A serine at the start of a helix marks this site on acyl carrier protein from flowering plants (Mesangiospermae): it is the residue that normally bears the phosphopantetheine arm. Beside it runs a hydrophobic helix face, bordered by acidic residues and a long loop.

Target sequence: MAAAAGTSISALSGSRSLQLNQAKPETVNKVCEIVKKQLALPADSAVTGESKFAELGADSLDTVEIVMGLEEEFGISVEEDSAQSILTVQDAADMIEKLAGEKSA

Starting nanobody: EVQLAESGGGLVEPGGSLRLSCAASGRISDILVMGWGRQAPGKQRELVATIDSDGKTRYVDSVKGRFTISRDNAKNTVYLQMNSLKPEDTAVYYCNALREDSDGREYFSWGQGTQVTVSS

This is the structural model for those sequences.
């Protein structure tokens, strides 16, 4: 269906049912860079929001270090009560924006 | 969720020793890593030491040779033996844990913290 007059976000295609409160691309990109740094991956590595930390070679100790790096970069504190646990880069970015939004609000 | 209860903090003179303990309770069957971080006044929290379920450890360089992390899997308790303490070790020390649920999702948590003060 074509966009409604006055706002293109209100009536767009059926893929909108999958349009979650995902992190902005800039946050995802920052997380990608932190992950590359922590895992000592090449700068040109294909790390995307869909990348899983385990598939990038992170073990459980690496995951802890990644979380600490994210806390430092974004000035947040990660807590278990978050429903947004960490499996992929996108999950981490979504968690960061949720926590940063709660802190700023 | 996992509950983390730290103990063992206190005031100690430079060169002294303390042993921190952290007991995990709750959903403890899936804990992969336990460890310690610390936050000095005016600084960001930093990782100090971690230990996984196989006993593999990592330490930040500033504490290597002075601090030893160990784990009692039967009690789900991690210890941090801190020797040769220096004033720069003054911080609130937080226990942490990483667990994984049956769907492969990982959850990271911090404890409430215990104060360590190294001062003459």

Numbering is sequential along each chain, with no antibody scheme, making that target serine Ser60. All structures and outcomes here are computed, and none has been measured. Each candidate changes the binder of the best design so far, and its changes are carried forward only if it comes out ahead.

## Candidate 1

Thr50Asp/Phe108Met is expected to be a much weaker binder. Phe108 in CDR3 rests against target Val64, Val67 and Val78, while Thr50 in CDR2 grazes target Leu61 and Val64. The variant cannot be placed reliably. Losing the ring or bringing a charge near the hydrophobic helix could each be responsible.

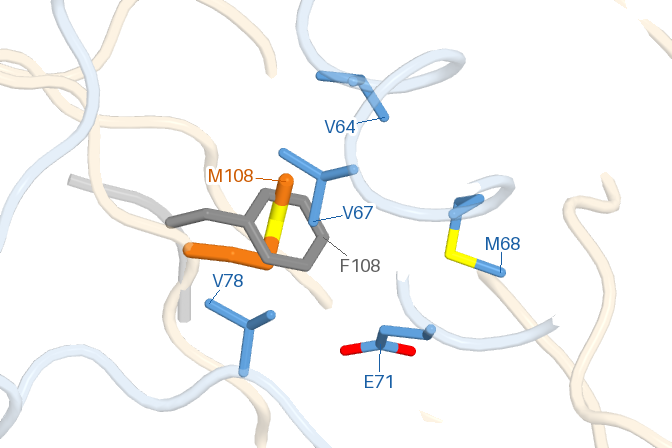
Phe108Met laid onto the earlier pose, with the old side chain gray, the new one orange, and target residues including Val64, Val67 and Val78 blue. Dashes in these pictures mark polar contacts in a single prediction; the description keeps to bonds found in a majority of the models.

## Candidate 2

With Ile51Asn/Arg58Tyr/Tyr107Asn, the modelled interaction gets weaker. Arg58 in CDR2 forms salt bridges with target Asp59, Asp62 and Glu65, whereas tyrosine keeps only the packing against target Leu61. Asn51 loses a marginal contact. Asn107 still meets target Ser85, but binder Arg105 loses its hydrogen bond there. These losses cannot be weighed separately.

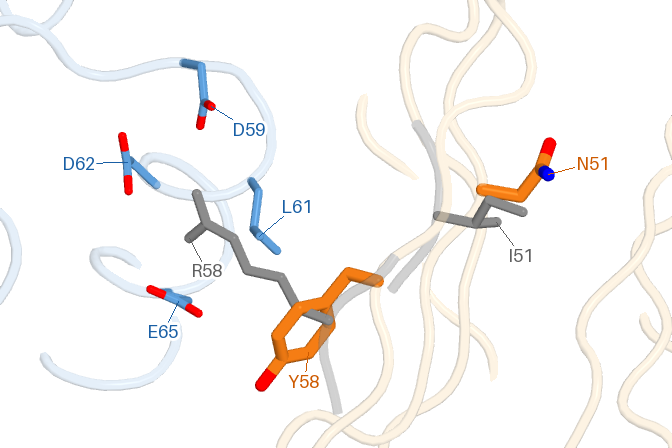
Arg58Tyr and Ile51Asn with target Asp59, Leu61, Asp62 and Glu65.

## Candidate 3

Leu32Tyr/Asp52Thr/Arg99Lys comes out far behind in the prediction. Leu32 in CDR1 lies against target Ser60 and Asp52 against target Leu61, while Arg99 has no steady partner. The variant's placement is uncertain, so contacts cannot identify the cause.

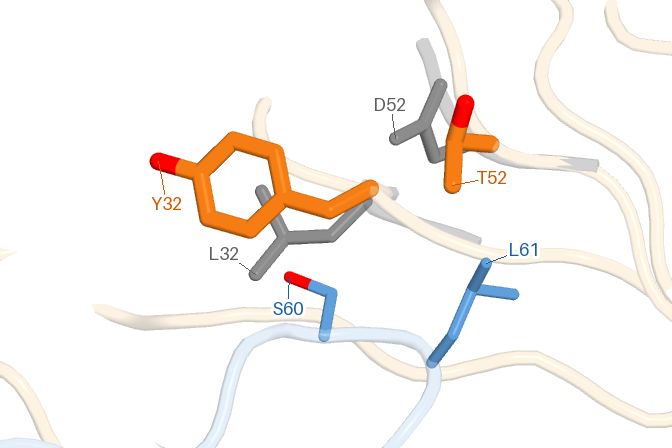
Asp52Thr and Leu32Tyr with target Ser60 and Leu61.

## Candidate 4

Thr57Ile/Gly104Asn comes out ahead in the prediction and becomes the best design so far. Position 57 in CDR2 has no steady target contact before or after, and position 104 in CDR3 only brushes target Leu87. Binder Leu32 loosens from target Ser60, and hydrogen bonds to target Ser77 and Ser85 disappear. The contacts do not explain the gain.

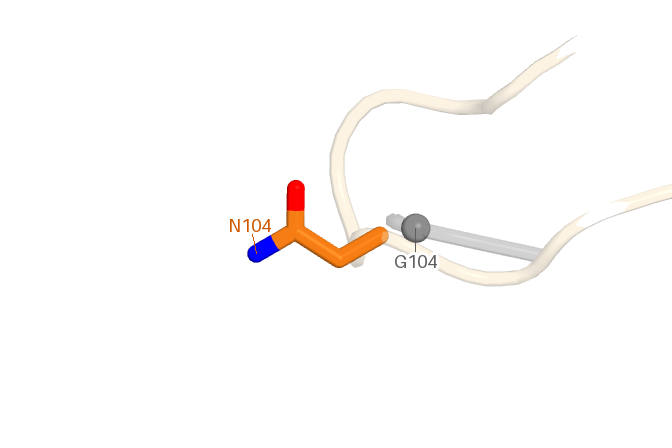
Gly104Asn, with no target residue near enough to draw.

## Candidate 5

Leu32Gly/Lys56His/Tyr107Asp makes the modelled interaction much weaker, leaving no dependable pose. Beforehand, Lys56 pairs with target Asp59, Tyr107 covers target Ala83, Gln84 and Ser85, and Leu32 skims target Ser60. Removing a positive charge and adding a negative one may suit this acidic surface poorly, though lost packing could also matter.

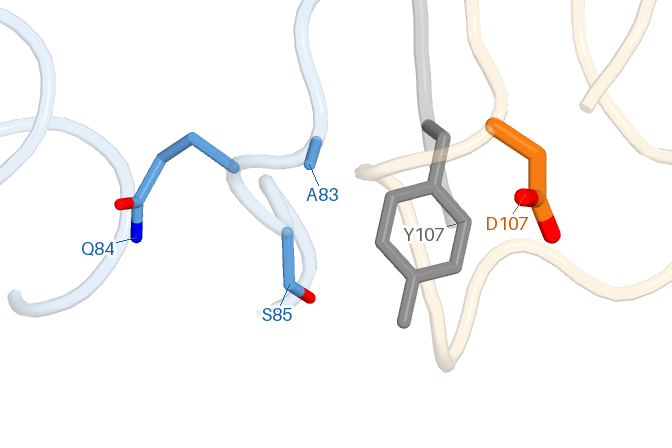
Tyr107Asp laid onto the earlier pose, with target Ala83, Gln84 and Ser85.

## Candidate 6

Asn104Met is expected to give a weaker binder. Both side chains make only glancing contact with target Leu87, and binder Arg45 even regains its hydrogen bond to target Ser77. Nothing in these contacts accounts for the preference for asparagine.

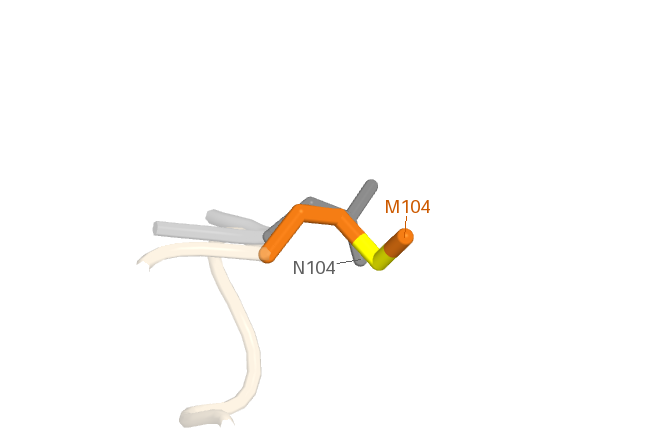
Asn104Met, with no target residue within drawing distance.

## Candidate 7

Phe108Trp falls far behind in the prediction. Phenylalanine fits against target Val64, Val67 and Val78, but the tryptophan variant finds no convincing placement. The larger indole may be too bulky for this patch, despite being aromatic.

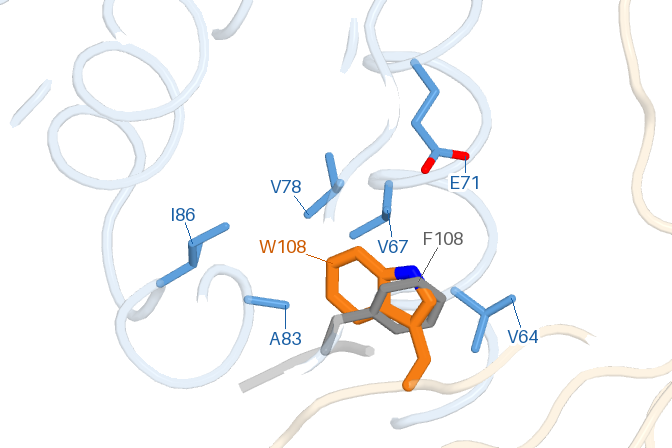
Phe108Trp with target Val64, Val67, Glu71 and Val78.

## Candidate 8

With Phe108Tyr, the modelled interaction gets much weaker and the pose becomes uncertain. The only addition is a hydroxyl on the ring that meets the target valines. Their side chains offer no hydrogen bond, so burying it is plausibly costly.

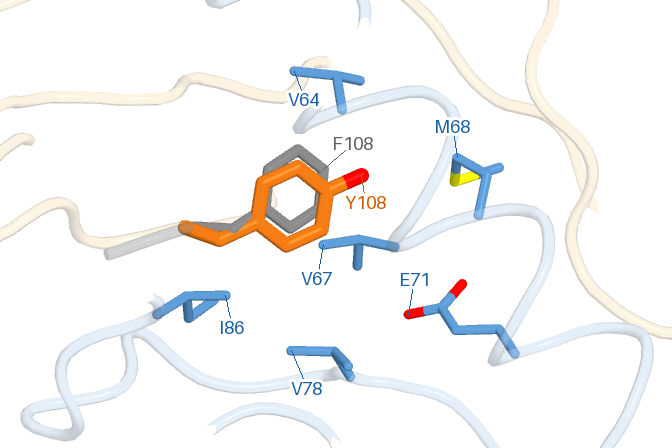
Phe108Tyr with target Val64, Val67, Met68 and Val78.

## Candidate 9

Ile51Phe/Arg105Glu is expected to be a far weaker binder. Ile51 hardly reaches target Leu61, and Arg105 in CDR3 leans on target Ser85. Without a trustworthy pose, the effect of added bulk in CDR2 cannot be told from that of the charge reversal.

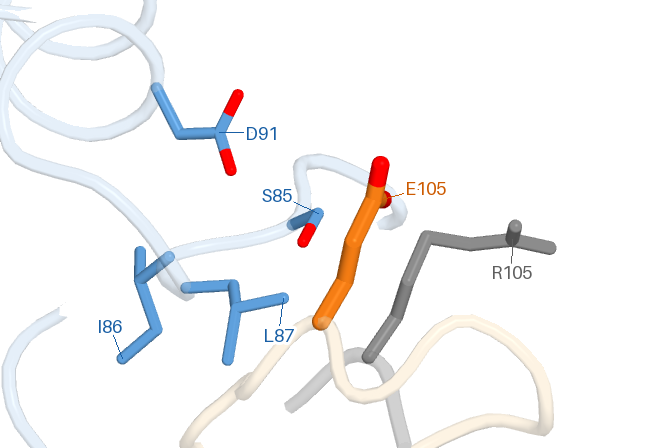
Arg105Glu laid onto the earlier pose, with target Ser85, Ile86, Leu87 and Asp91.

## Candidate 10

The prediction puts Ile51Glu/Arg105Ser/Phe108Leu far behind. Among the target valines, Leu108 reaches only Val67, and binder Trp110 loses its hydrogen bond to target Glu71. Ser105 scarcely meets target Ser85, and position 51 stays peripheral. Thinner packing is a likely contributor, though no change is isolated.

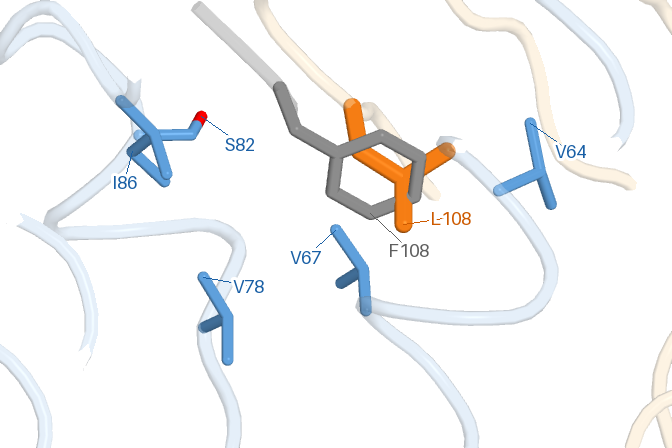
Phe108Leu with target Val64, Val67 and Val78.

## Candidate 11

Leu98Glu greatly weakens the modelled interaction. Leu98 in CDR3 sits between the target's helix and loop, against Ser60, Thr63, Val64 and Ile86. The variant has no reliable placement, perhaps because a carboxylate would have to shed water there without a compensating charge.

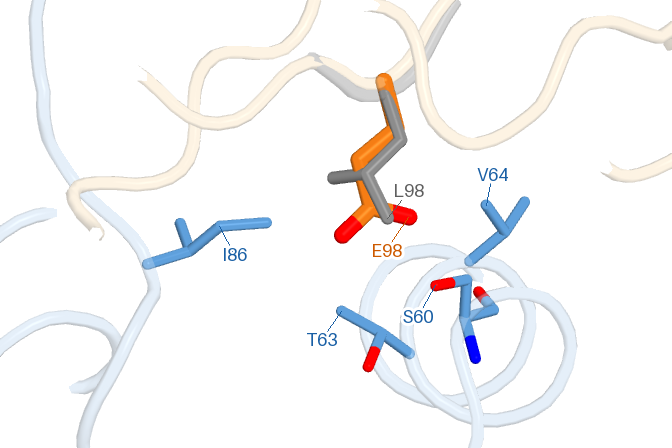
Leu98Glu laid onto the earlier pose, with target Ser60, Thr63, Val64 and Ile86.

## Candidate 12

Leu98Tyr/Ser109Lys comes out far behind in the prediction. Tyr98 keeps the helix contacts but loses target Ile86. Lys109 reaches target Asp81, where serine only grazed Glu79 and Glu80. Binder Arg45 loses its salt bridge to target Glu71, and binder Tyr107 leaves target Gln84, suggesting that the larger side chains disturb the wider fit.

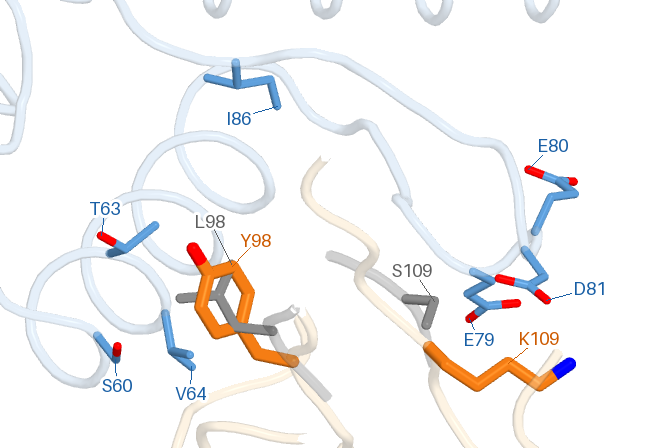
Leu98Tyr and Ser109Lys with target Ser60, Thr63, Val64, Asp81 and Ile86.

## Candidate 13

Arg105Pro is expected to give a much weaker binder. Packing against target Ser85 nearly vanishes, the pose shifts, and binder Tyr107 leaves target Ala83. Proline may distort the backbone just where binder residue 106 hydrogen-bonds to target Ile86.

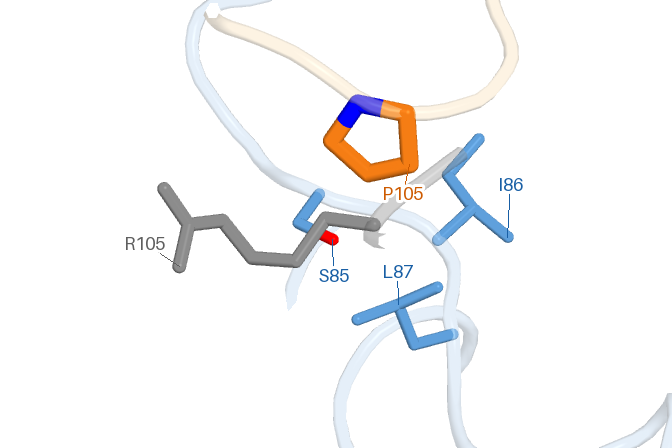
Arg105Pro with target Ser85, Ile86 and Leu87.

## Candidate 14

Under Leu98Tyr/Phe108Tyr, the modelled interaction gets far weaker. Both original residues press on target Val64 and its neighbours, and the variant cannot be positioned with confidence. Phe108Tyr alone already does comparable harm, and Tyr98 does not rescue it.

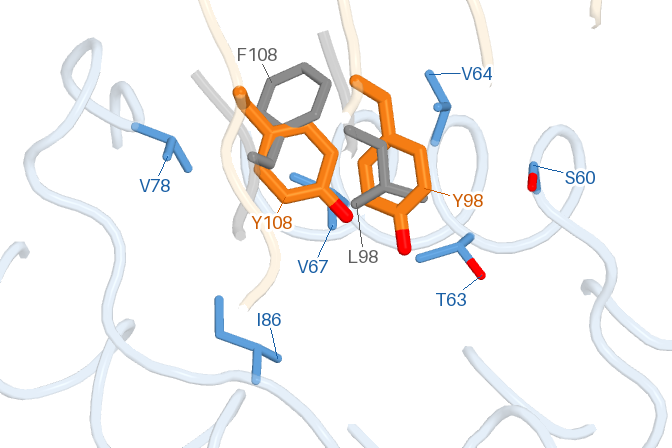
Phe108Tyr and Leu98Tyr with target Thr63, Val64, Val67 and Val78.

## Candidate 15

Asp52Ser/Arg58Lys/Phe108Leu lands far behind in the prediction. Ser52 draws back from target Leu61, and Lys58 bridges only to target Glu65. Leu108 again reaches just target Val67, and the bond from binder Trp110 to target Glu71 again goes. New hydrogen bonds elsewhere apparently fail to compensate.

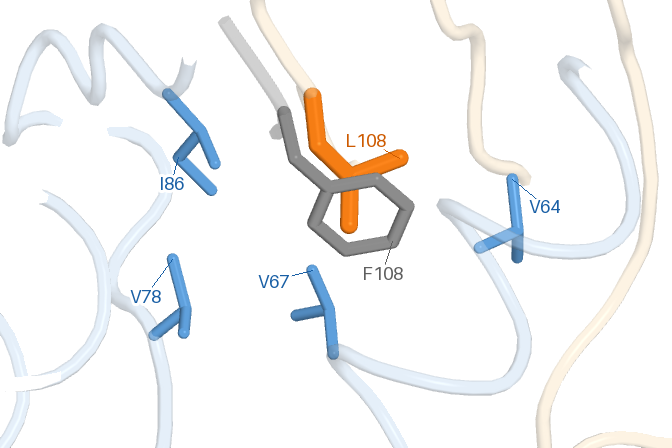
Phe108Leu with target Val64, Val67, Val78 and Ile86.

## Candidate 16

Val33Ile/Arg58Trp/Glu106Leu is expected to be a stronger binder, and all three changes are kept. Ile33 in CDR1 holds target Ser60 and Leu61 but gives up Val64. Trp58 lies on target Leu61 without arginine's salt bridges, and binder Asp52 and Lys56 lose their contacts too. Leu106 preserves the backbone hydrogen bond to target Ile86.

The lost contacts do not explain a gain. A broad ring over target Leu61, or one less carboxylate facing an acidic protein, might help, but neither is tested alone.

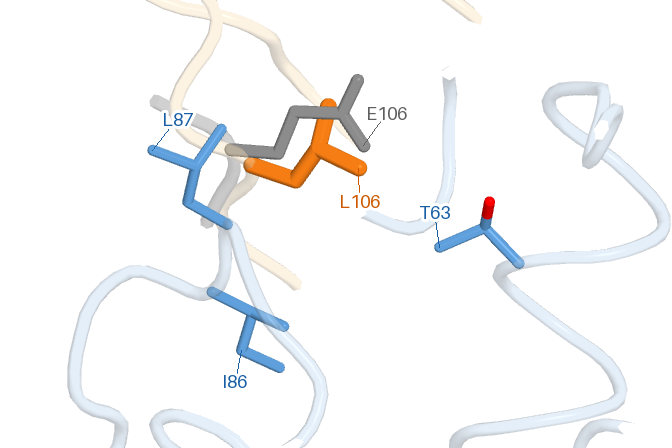
Glu106Leu with target Thr63, Ile86 and Leu87.

## Candidate 17

Leu106Ser/Phe108Tyr comes out behind in the prediction. Ser106 keeps the backbone bond to target Ile86, and Tyr108 touches target Val78 as well as the Val64 and Val67 that phenylalanine now meets. The hydroxyl may again be costly despite this packing, and losing leucine could contribute.

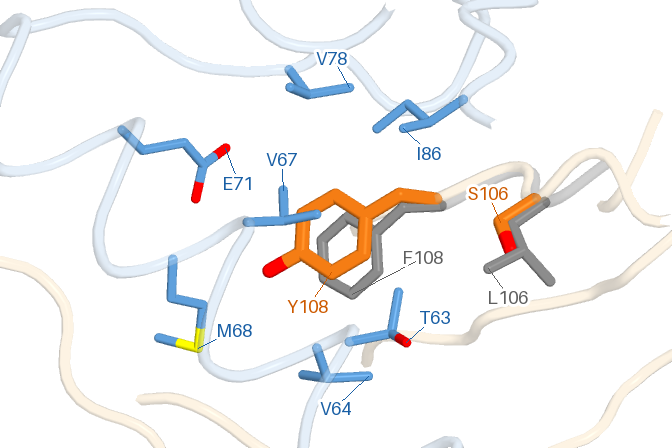
Phe108Tyr and Leu106Ser with target Val64, Val67, Val78 and Ile86.

## Candidate 18

With Arg105Glu, the modelled interaction gets stronger, and the change is kept. Glutamate retains the packing against target Ser85 and adds a hydrogen bond to it. Binder Leu106 gains a backbone bond to that serine and settles onto target Ile86 and Leu87. This closer fit appears to outweigh the like charge of nearby target Asp91 and the lost contact between binder Leu98 and target Val64. Candidate 9's result may therefore reflect Ile51Phe or the earlier background.

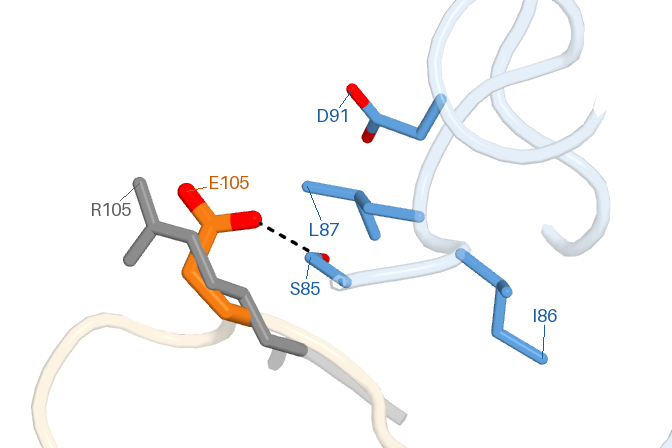
Arg105Glu with target Ser85, Ile86, Leu87 and Asp91.

## Candidate 19

Phe108Gln is expected to give a much weaker binder. Glutamine keeps target Val64 but loses Val67 and Val78, and binder Leu106 loses its backbone bond to target Ser85. A flexible polar amide seems a poor substitute for a ring on this nonpolar patch.

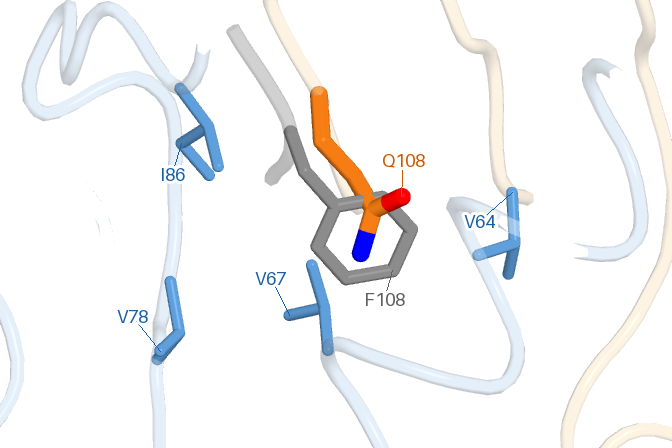
Phe108Gln with target Val64, Val67, Val78 and Ile86.

## The resulting design

Candidate 18 is the best overall, carrying Val33Ile/Thr57Ile/Arg58Trp/Gly104Asn/Arg105Glu/Glu106Leu. It comes out far ahead of the start in the prediction, with a confidently modelled interface.

Its sequence: EVQLAESGGGLVEPGGSLRLSCAASGRISDILIMGWGRQAPGKQRELVATIDSDGKIWYVDSVKGRFTISRDNAKNTVYLQMNSLKPEDTAVYYCNALREDSDNELYFSWGQGTQVTVSS

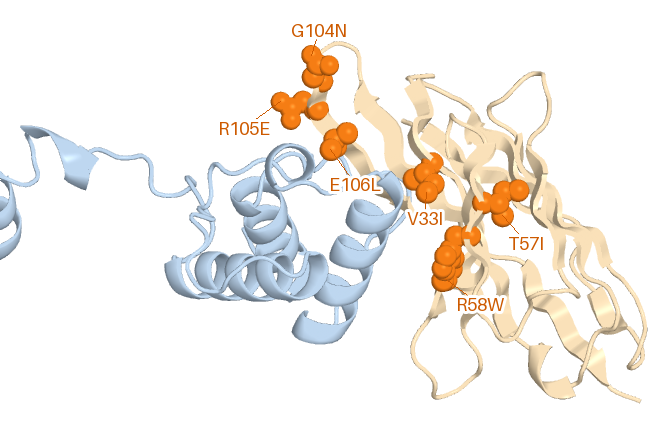
The final complex, target pale blue and binder pale orange, with side chains that differ from the start as orange spheres.

## What this target wants

The predictions favor well-fitted nonpolar side chains along the target helix. The clearest case is binder Phe108 against target Val64, Val67 and Val78, where every candidate with a replacement falls behind. They also favor leucine at binder position 98, near target Ser60 and Thr63. Binder Ile33 and Trp58 cover target Leu61, although their benefit is seen only together with Leu106.

Along the target loop from Ala83 to Leu87, the favored binder offers a hydrogen bond from Glu105, backbone pairing and packing from Leu106, and the ring of Tyr107. In the framework, Leu47 and Trp110 cover target Met68, while Arg45 and Trp110 engage target Glu71.

The predictions argue against a carboxylate at binder position 98, methionine at 104, proline at 105, and added bulk or polarity at 108. Acidic as this target is, they appear to reward close packing and backbone pairing more than matching every charge.